# Nanobody recognition of a Sphingomonas BLUF domain-containing protein

The target is a BLUF domain-containing protein from Sphingomonas.

Target sequence: MHQIIYISTARPGITQADVDAVLTSSRANNARDGITGLLISDGTRFLQALEGQRKLVETAYDRIRRDARHRAAVILSSKDISDRQFGSWDMAFGGFGKIRDGGALRDVVDRLVAEVRDPNTRALFSGFTRIARKTAA

Starting nanobody, numbered sequentially rather than by an antibody scheme: QVQLQESGGGLVQAGGSLRLSCAASGSLSSYPMVGWYRQAPGKQREFVAISDDGLTLYAGSVKGRFTISRDNAKNTVYLQMNSLEPEDTAVYYCNVHNFNNGYWGQGTQVTVSA

Predicted starting complex, target first:
């Protein structure tokens, strides 16, 4: 079984319709292909883990990196794994999209990765959500 | 478009330090995301560090020992490498991105002797 984790830059001006399209197509494709993982965004960046059969994961990544909703996709980790780290494929967005209930993206992501056993995988997602916000100083 | 040139590599004893520099031919402020990668002989290129406006991520193998930084006035990205180990031996590549484009440097060799 193979795992890819990548980061990318979201297209400026991504809309709710774009988010809905990503959710719909990704759930269907990933369910069909047996891909589990997590896709998160802070409105500026995407971070995603994809897990499954190597050829299907690599094919999914190739399709994803050509997607016009983001650019500059860069692999942070690509390795063989013995056990899935994610039980399903999930998505969490901050700054726009589906996370609008006032909860921080951090709290949602911490719950979603709580059962991830690989500390490096968990640290990448936790680190992504703990960005120091730029202030006037 | 931008051209990148890495420097500061070389031979160092284990436990030593090196500072890599990556000089950009144009304004580095146009490229919010900067990063370092490395490739050891016979291995795939691997992530070392990225930095983007408040986001800083490191590979687990280098966290706590390496620090990425940038100086927009000098159009330069840095990688401070401390407590070097023989396993850090690789060609190190600088990378910068904006939404539309990403660019790579040509690489600088780092060799850490036991």
């Amino acid at each position: 079984m193979h795992q890819i984790i990548y980061i990318s830059t979201a297209r400026p001006g991504i809309t709710q319709a774009d988010v809905d399209a990503v959710l719909t197509s990704s759930r269907a494709n990933n369910a069909r292909d047996g891909i589990t993982g997590l896709l998160i965004s802070d409105g500026t960046r995407f971070l995603q883990a994809l897990e499954g059969q190597r050829k299907l994961v690599e094919t999914a990544y190739d399709r994803i990196r050509r997607d016009a909703r983001h650019r500059a996709a860069v692999i942070l980790s690509s390795k063989d794994i013995s056990d899935r780290q994610f039980g399903s494929w999930d998505m969490a967005f901050g700054g726009f999209g589906k996370i609008r209930d006032g909860g921080a993206l951090r709290d949602v992501v911490d719950r979603l990765v709580a059962e991830v056993r690989d500390p490096n995988t968990r640290a990448l997602f936790s680190g992504f959500t703990r960005i120091a916000r730029k202030t006037a100083a | 478009q931008v051209q990148l040139q890495e420097s500061g590599g070389g031979l160092v004893q284990a436990g030593g330090s090196l500072r890599l520099s990556c000089a950009a031919s144009g304004s580095l402020s146009s490229y919010p995301m900067v990063g370092w990668y490395r490739q050891a002989p016979g291995k795939q290129r691997e992530f070392v560090a990225i930095s983007d406006d408040g986001l800083t991520l490191y590979a687990g193998s280098v966290k706590g020992r390496f620090t990425i930084s940038r100086d927009n006035a000098k159009n330069t990205v840095y990688l401070q490498m401390n407590s070097l180990e023989p396993e850090d031996t690789a060609v190190y590549y600088c990378n910068v991105h904006n939404f539309n484009n990403g660019y790579w440097g040509q690489g600088t060799q780092v060799t850490v002797s036991a």

All structures here are computed, and every effect on binding is a prediction rather than a measurement.

## CDR3 beside target Arg71 and Val74

The nanobody substitution His97Tyr is predicted to improve binding over the starting design. Histidine lies against target Ala72 and Val74, whereas tyrosine rests on Val74 alone. Elsewhere, binder Met33 gains contact with target Val74 and binder Ile50 with target Leu76, while binder Asp52 loses its packing on target Arg45 and binder Phe99 leaves target Thr9 and Pro12. The benefit may come from a better seating on the target's hydrophobic strand. This variant becomes the running best.

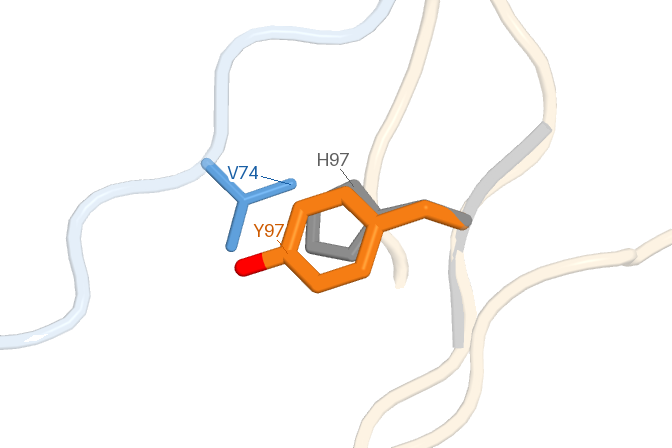
His97Tyr beside target Val74, with the old binder laid onto the new pose, the old side chain gray, the new one orange and the target residue blue. The close-ups each come from a single predicted structure, whose polar contacts are dashed; only those that persist from model to model count as bonds in the text.

Phe99Asn leaves predicted binding about the same. Asparagine leans on target Arg71 as phenylalanine does, and binder Asp52 picks up a hydrogen bond to target Thr9. The aromatic ring appears dispensable here, but the running best keeps Phe99.

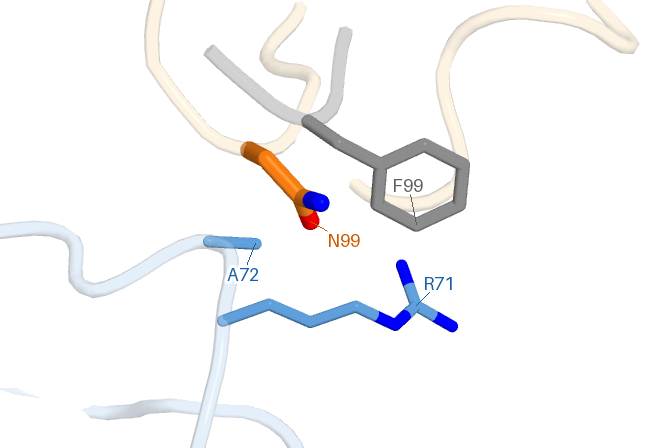
Phe99Asn with target Arg71 and Ala72.

## CDR2 around target Arg45 and Ile131

Gly54Tyr gives a poorer predicted binder. The glycine only grazes target Ala132, and the variant has no reliable pose from which to read new contacts. The loop may lack room for a ring, or it may depend on the backbone freedom of glycine.

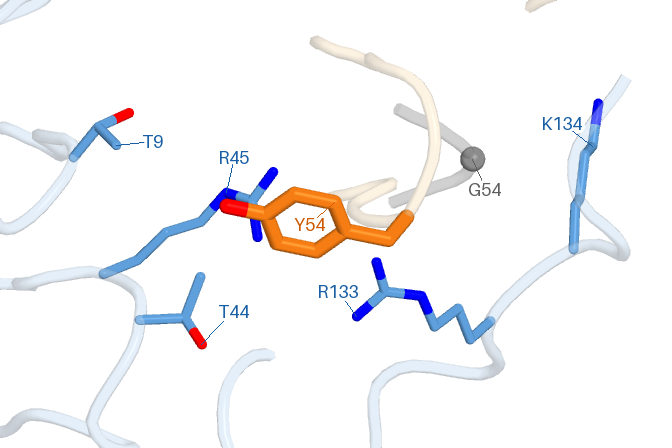
Gly54Tyr laid onto the earlier design's pose, with target Thr9, Thr44, Arg45, Arg133 and Lys134.

With Leu57Val/Tyr58Ala/Phe99Tyr, the nanobody is far less likely to bind, by the model. In the running best, Leu57 covers Gly127 and Ile131 of a target helix, Tyr58 brushes target Leu124, and Phe99 meets target Arg71. The variant cannot be placed with confidence. Shorter side chains could leave the helix poorly covered, but the effects of the substitutions cannot be separated.

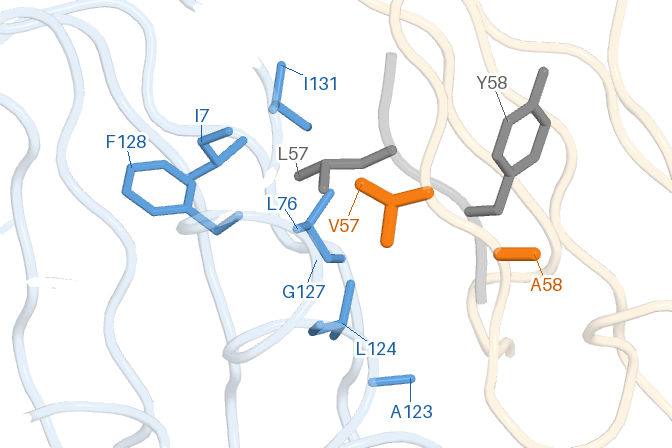
Leu57Val and Tyr58Ala with target residues including Leu124, Gly127, Phe128 and Ile131.

Ile50Met/Asp53Thr/Leu55Tyr is predicted to impair binding. Beforehand, Ile50 sits on target Val74 and Leu76, Asp53 only skims target Arg45, and Leu55 nestles among target Ile7, Arg45 and Ile131. The model finds no convincing arrangement afterward. Disturbed hydrophobic packing is a plausible cause, though no single substitution can be blamed.

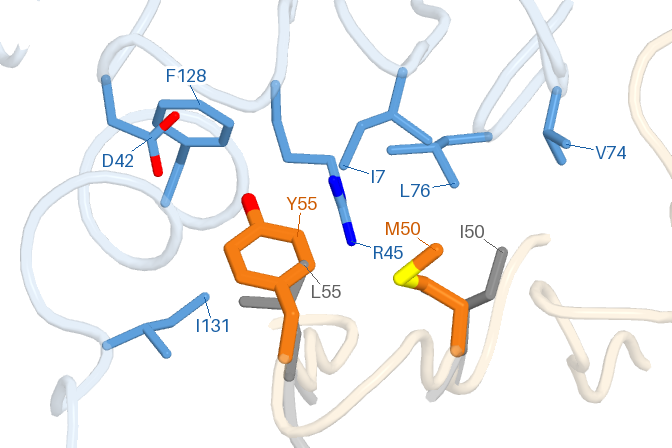
Leu55Tyr and Ile50Met with target residues including Ile7, Arg45, Val74, Leu76 and Ile131.

Leu55Val, made alone, yields a poorer predicted binder. Valine still touches target Arg45 and Ile131 but no longer reaches target Ile7. Both side chains are hydrophobic, so the comparison suggests that length and shape matter here as well as nonpolar character.

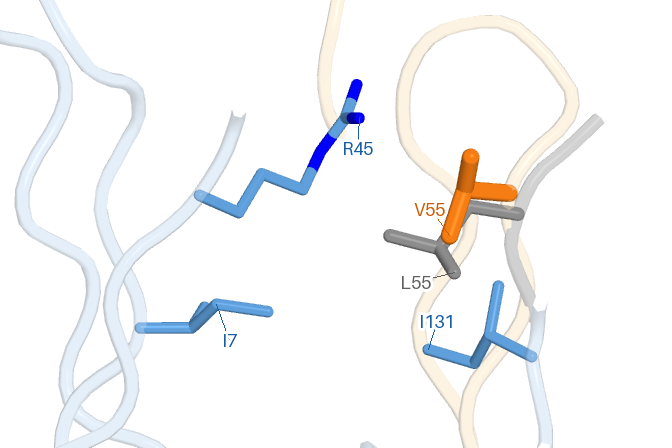
Leu55Val with target Ile7, Arg45 and Ile131.

For Asp52Thr, the prediction is greatly impaired binding. Aspartate forms a salt bridge with target Arg45, and the threonine variant has no dependable pose. Threonine branches close to the backbone, and its hydroxyl is probably ill placed to replace the carboxylate as a polar partner for the arginine.

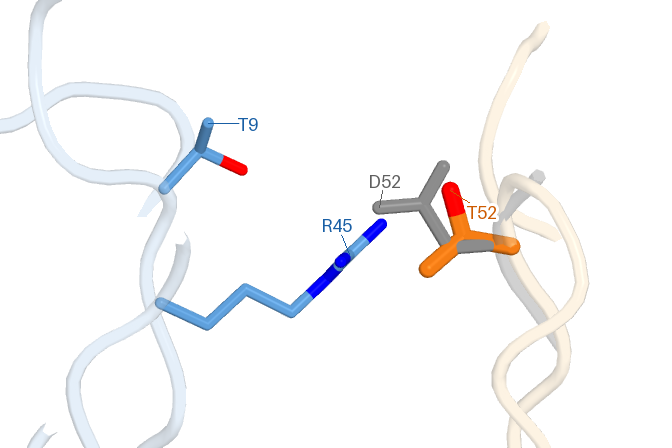
Asp52Thr laid onto the earlier design's pose, with target Thr9 and Arg45.

The model rates Asp52Pro/Thr56Tyr/Tyr97Leu as less likely to bind. This variant gives up the salt bridge to target Arg45 and the aromatic ring on target Val74, and it enlarges a residue that hardly meets target Ile131. Proline could also constrain CDR2. With the new pose uncertain, the cause stays unresolved.

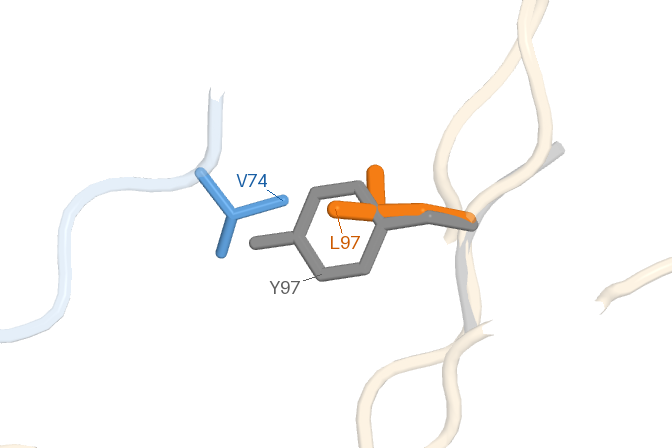
Tyr97Leu laid onto the earlier design's pose, with target Val74.

## The loops around the target's strands

Phe99Leu makes no appreciable difference to predicted binding and is not carried forward. Leucine keeps the contact with target Arg71, and its backbone forms a hydrogen bond with the backbone of target Ala72. Aromatic, amide and aliphatic side chains thus fare alike, which suggests that packing at position 99 counts for little.

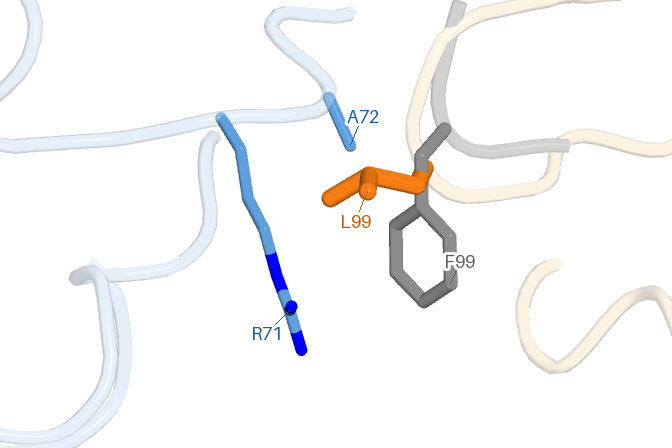
Phe99Leu with target Arg71 and Ala72.

Gly54Val/Leu55Asp/Ala59Tyr is a far poorer predicted binder. Gly54 and Ala59 make only glancing contact with target Ala132 and Asn120, respectively, while Leu55 lies against target Ile7, Arg45 and Ile131. No trustworthy pose emerges for the variant. A carboxylate between isoleucines would be costly to strip of water, although the other substitutions may share the blame. The running best still carries only His97Tyr.

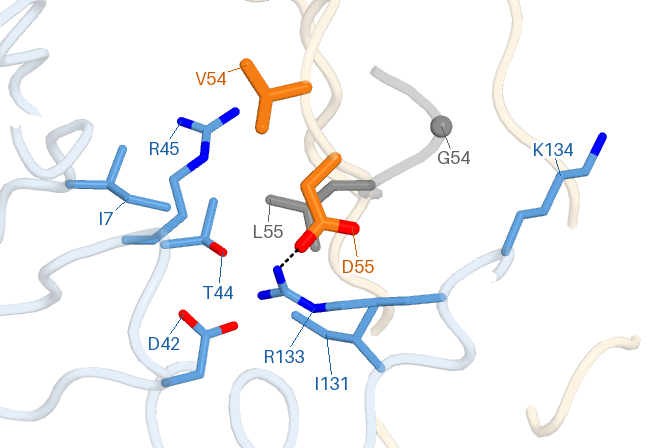
Leu55Asp and Gly54Val with target residues including Ile7, Asp42, Arg45 and Ile131.

In CDR1, Met33Trp is predicted to improve binding. Methionine touches only target Val74, whereas tryptophan spans target Ile7, Arg45, Ala72 and Val74 and forms hydrogen bonds to the target at Thr9 and the Ala72 backbone. Binder Asp52 also regains its packing on target Arg45. The broad indole seems to suit a surface built from neighboring strands, covering much that a slender methionine cannot. Trp33 joins the running best.

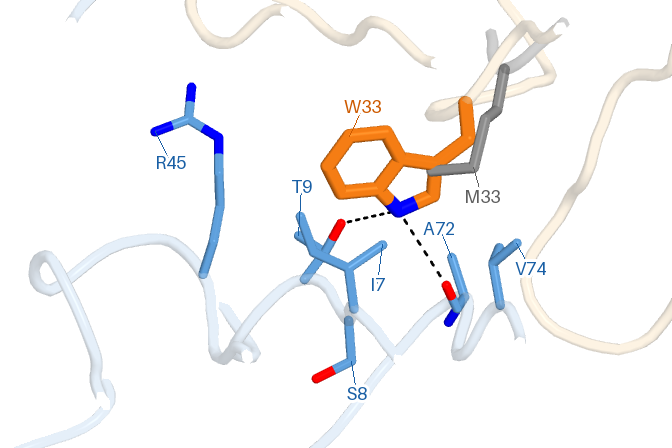
Met33Trp with target Ile7, Ser8, Thr9, Arg45, Ala72 and Val74.

Leu55Lys makes binding far less likely, by the model. Leucine now rests on target Arg45 and Phe128, and the lysine variant cannot be positioned reliably. Lysine has ample length, but it would bring a positive charge to a largely nonpolar site beside an arginine, which probably accounts for the loss.

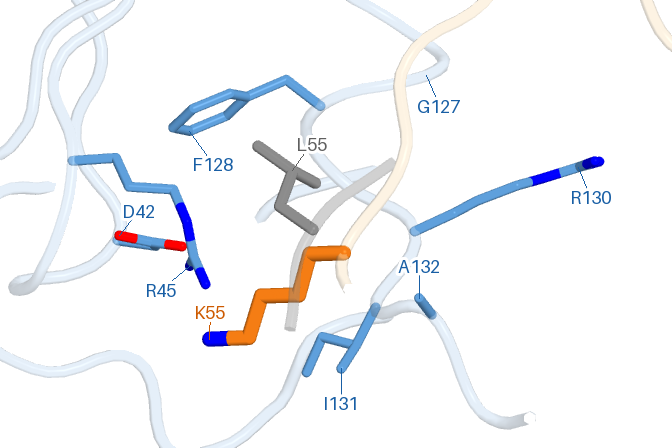
Leu55Lys laid onto the earlier design's pose, with target residues including Asp42, Arg45, Phe128 and Ile131.

## The target loop at Arg71 and Ala72

Phe99Asp produces a better predicted binder and is carried forward. Phenylalanine's packing on target Arg71 and Ala72 gives way to a backbone-to-backbone hydrogen bond with Ala72, and binder Leu57 gains contact with target Leu124. Leucine at position 99 makes the same hydrogen bond without benefit, albeit in a design lacking Trp33. Attraction between the carboxylate and target Arg71 is therefore a likelier explanation, although this structure shows no salt bridge between them.

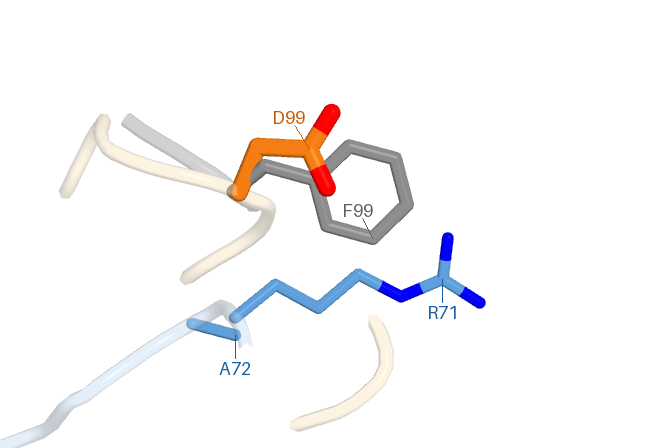
Phe99Asp with target Arg71 and Ala72.

Adding Pro32Asn is predicted to improve binding, and the variant becomes the running best. Proline makes only faint contact with target Thr9, while asparagine forms a hydrogen bond to target Arg71 and lies against target Ala72. The amide offers this loop a polar partner that proline cannot, which apparently outweighs the loss of the hydrogen bond between binder Trp33 and target Thr9.

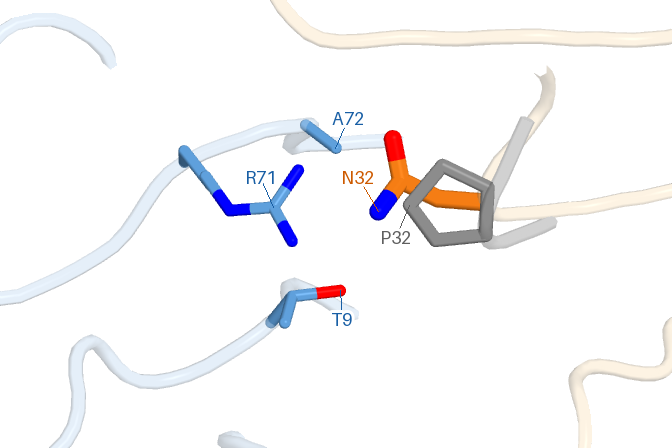
Pro32Asn with target Thr9, Arg71 and Ala72.

## The target surface at Ile7, Thr9 and Arg45

Trp33Gln/Leu55Trp/Tyr58Arg is predicted to impair binding severely. Trp33 covers target Ile7, Ser8, Arg45 and Val74 and bonds to the target's Ala72 backbone, whereas glutamine merely brushes target Thr9, Ala72 and Val74. At position 55, tryptophan keeps target Arg45 and Ile131 and trades target Phe128 for Ile7. Position 58 stays in light contact with target Leu124.

Binder Tyr37 and Gln44 gain contacts with target Leu76 and Lys79, respectively, while binder Asn32 and Ile50 lose theirs with target Ala72 and Val74. Removal of the indole at position 33 is the most conspicuous loss, though this variant does not isolate it.

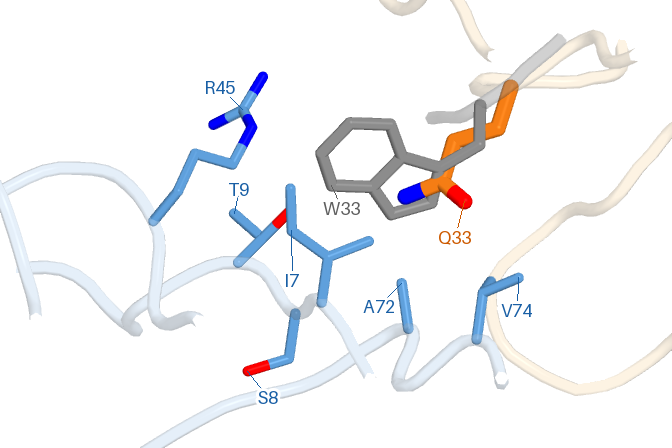
Trp33Gln with target Ile7, Ser8, Thr9, Arg45, Ala72 and Val74.

Asp52Gln/Leu55Phe/Thr56Gly is more likely to bind, by the model, and all three substitutions enter the running best. Glutamine still lies along target Arg45 but replaces the salt bridge with hydrogen bonds to target Arg45 and Thr9, so a negative charge seems unnecessary in this setting. Phenylalanine keeps leucine's contacts with target Arg45, Phe128 and Ile131 and also reaches target Ile7. Gly56 grazes target Ile131, where threonine has no steady contact. Better hydrogen bonding and fuller packing may both contribute, and the credit belongs to the set.

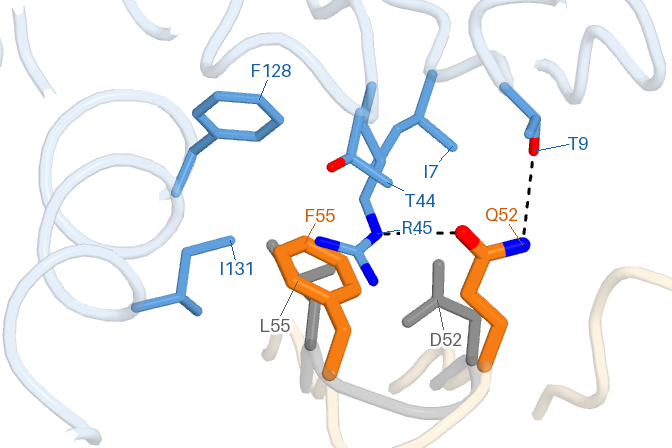
Leu55Phe and Asp52Gln with target Ile7, Thr9, Thr44, Arg45, Phe128 and Ile131.

Gln52Val gives a poorer predicted binder. Valine touches target Arg45 and Ile131, but its side chain cannot make glutamine's hydrogen bonds. Binder Ile50 also lifts off target Val74 and Leu76, and binder Phe55 off target Ile7. New contacts fail to compensate: a salt bridge from binder Asp53 to target Arg45, a hydrogen bond from the binder's Gly60 backbone to target Asn120, and packing of binder Tyr97 on target Ala72. Together with Asp52Thr, this suggests that short, β-branched side chains fit position 52 poorly.

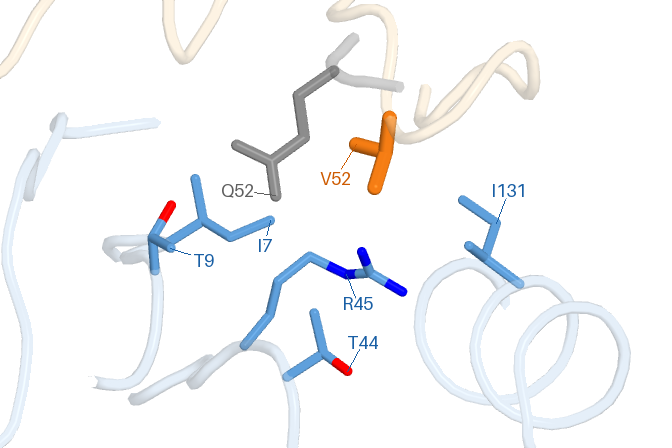
Gln52Val with target Ile7, Thr9, Thr44, Arg45 and Ile131.

## The interface as a whole

The overall best design is Pro32Asn/Met33Trp/Asp52Gln/Leu55Phe/Thr56Gly/His97Tyr/Phe99Asp. It is a far better predicted binder than the starting nanobody, and its interface is modeled with confidence.

Final sequence: QVQLQESGGGLVQAGGSLRLSCAASGSLSSYNWVGWYRQAPGKQREFVAISQDGFGLYAGSVKGRFTISRDNAKNTVYLQMNSLEPEDTAVYYCNVYNDNNGYWGQGTQVTVSA

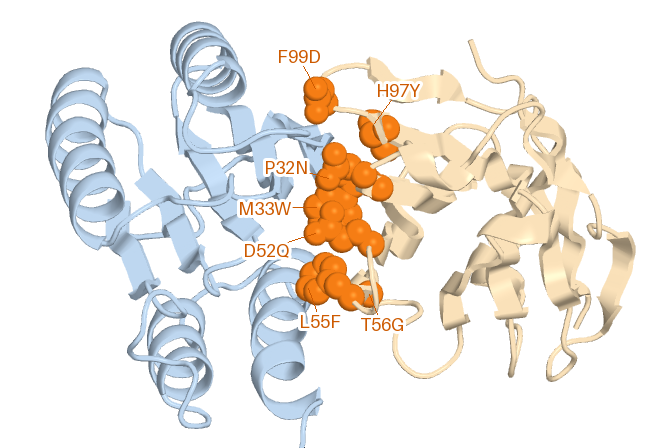
The whole final complex, with the target pale blue, the binder pale orange and the side chains that differ from the start as orange spheres.

The predictions favor broad nonpolar coverage of the target's strands and the adjoining helix. Binder Trp33 spreads over target Ile7, Ser8, Arg45, Ala72 and Val74 and bonds to the Ala72 backbone, while binder Phe55 links target Ile7 and Arg45 to Phe128 and Ile131. Around them, binder Phe47, Ile50, Leu57 and Tyr97 together cover target Val74, Leu76, Leu124, Gly127 and Phe128.

They also favor well-placed polar groups. Binder position 52 prefers a side chain that can bond to target Arg45, as glutamine does while also reaching target Thr9. At the target loop, binder Asp99 forms a salt bridge with Arg71 in the final model, and binder Asn32 rests on Ala72, although its earlier hydrogen bond to Arg71 is no longer seen. Framework Tyr37 adds a hydrogen bond to the backbone of target Ile75.

By the model, the binder should avoid valine or a charged residue at position 55, threonine or valine at position 52, and bulk in place of Gly54, and it should keep the large aromatic side chain at position 33.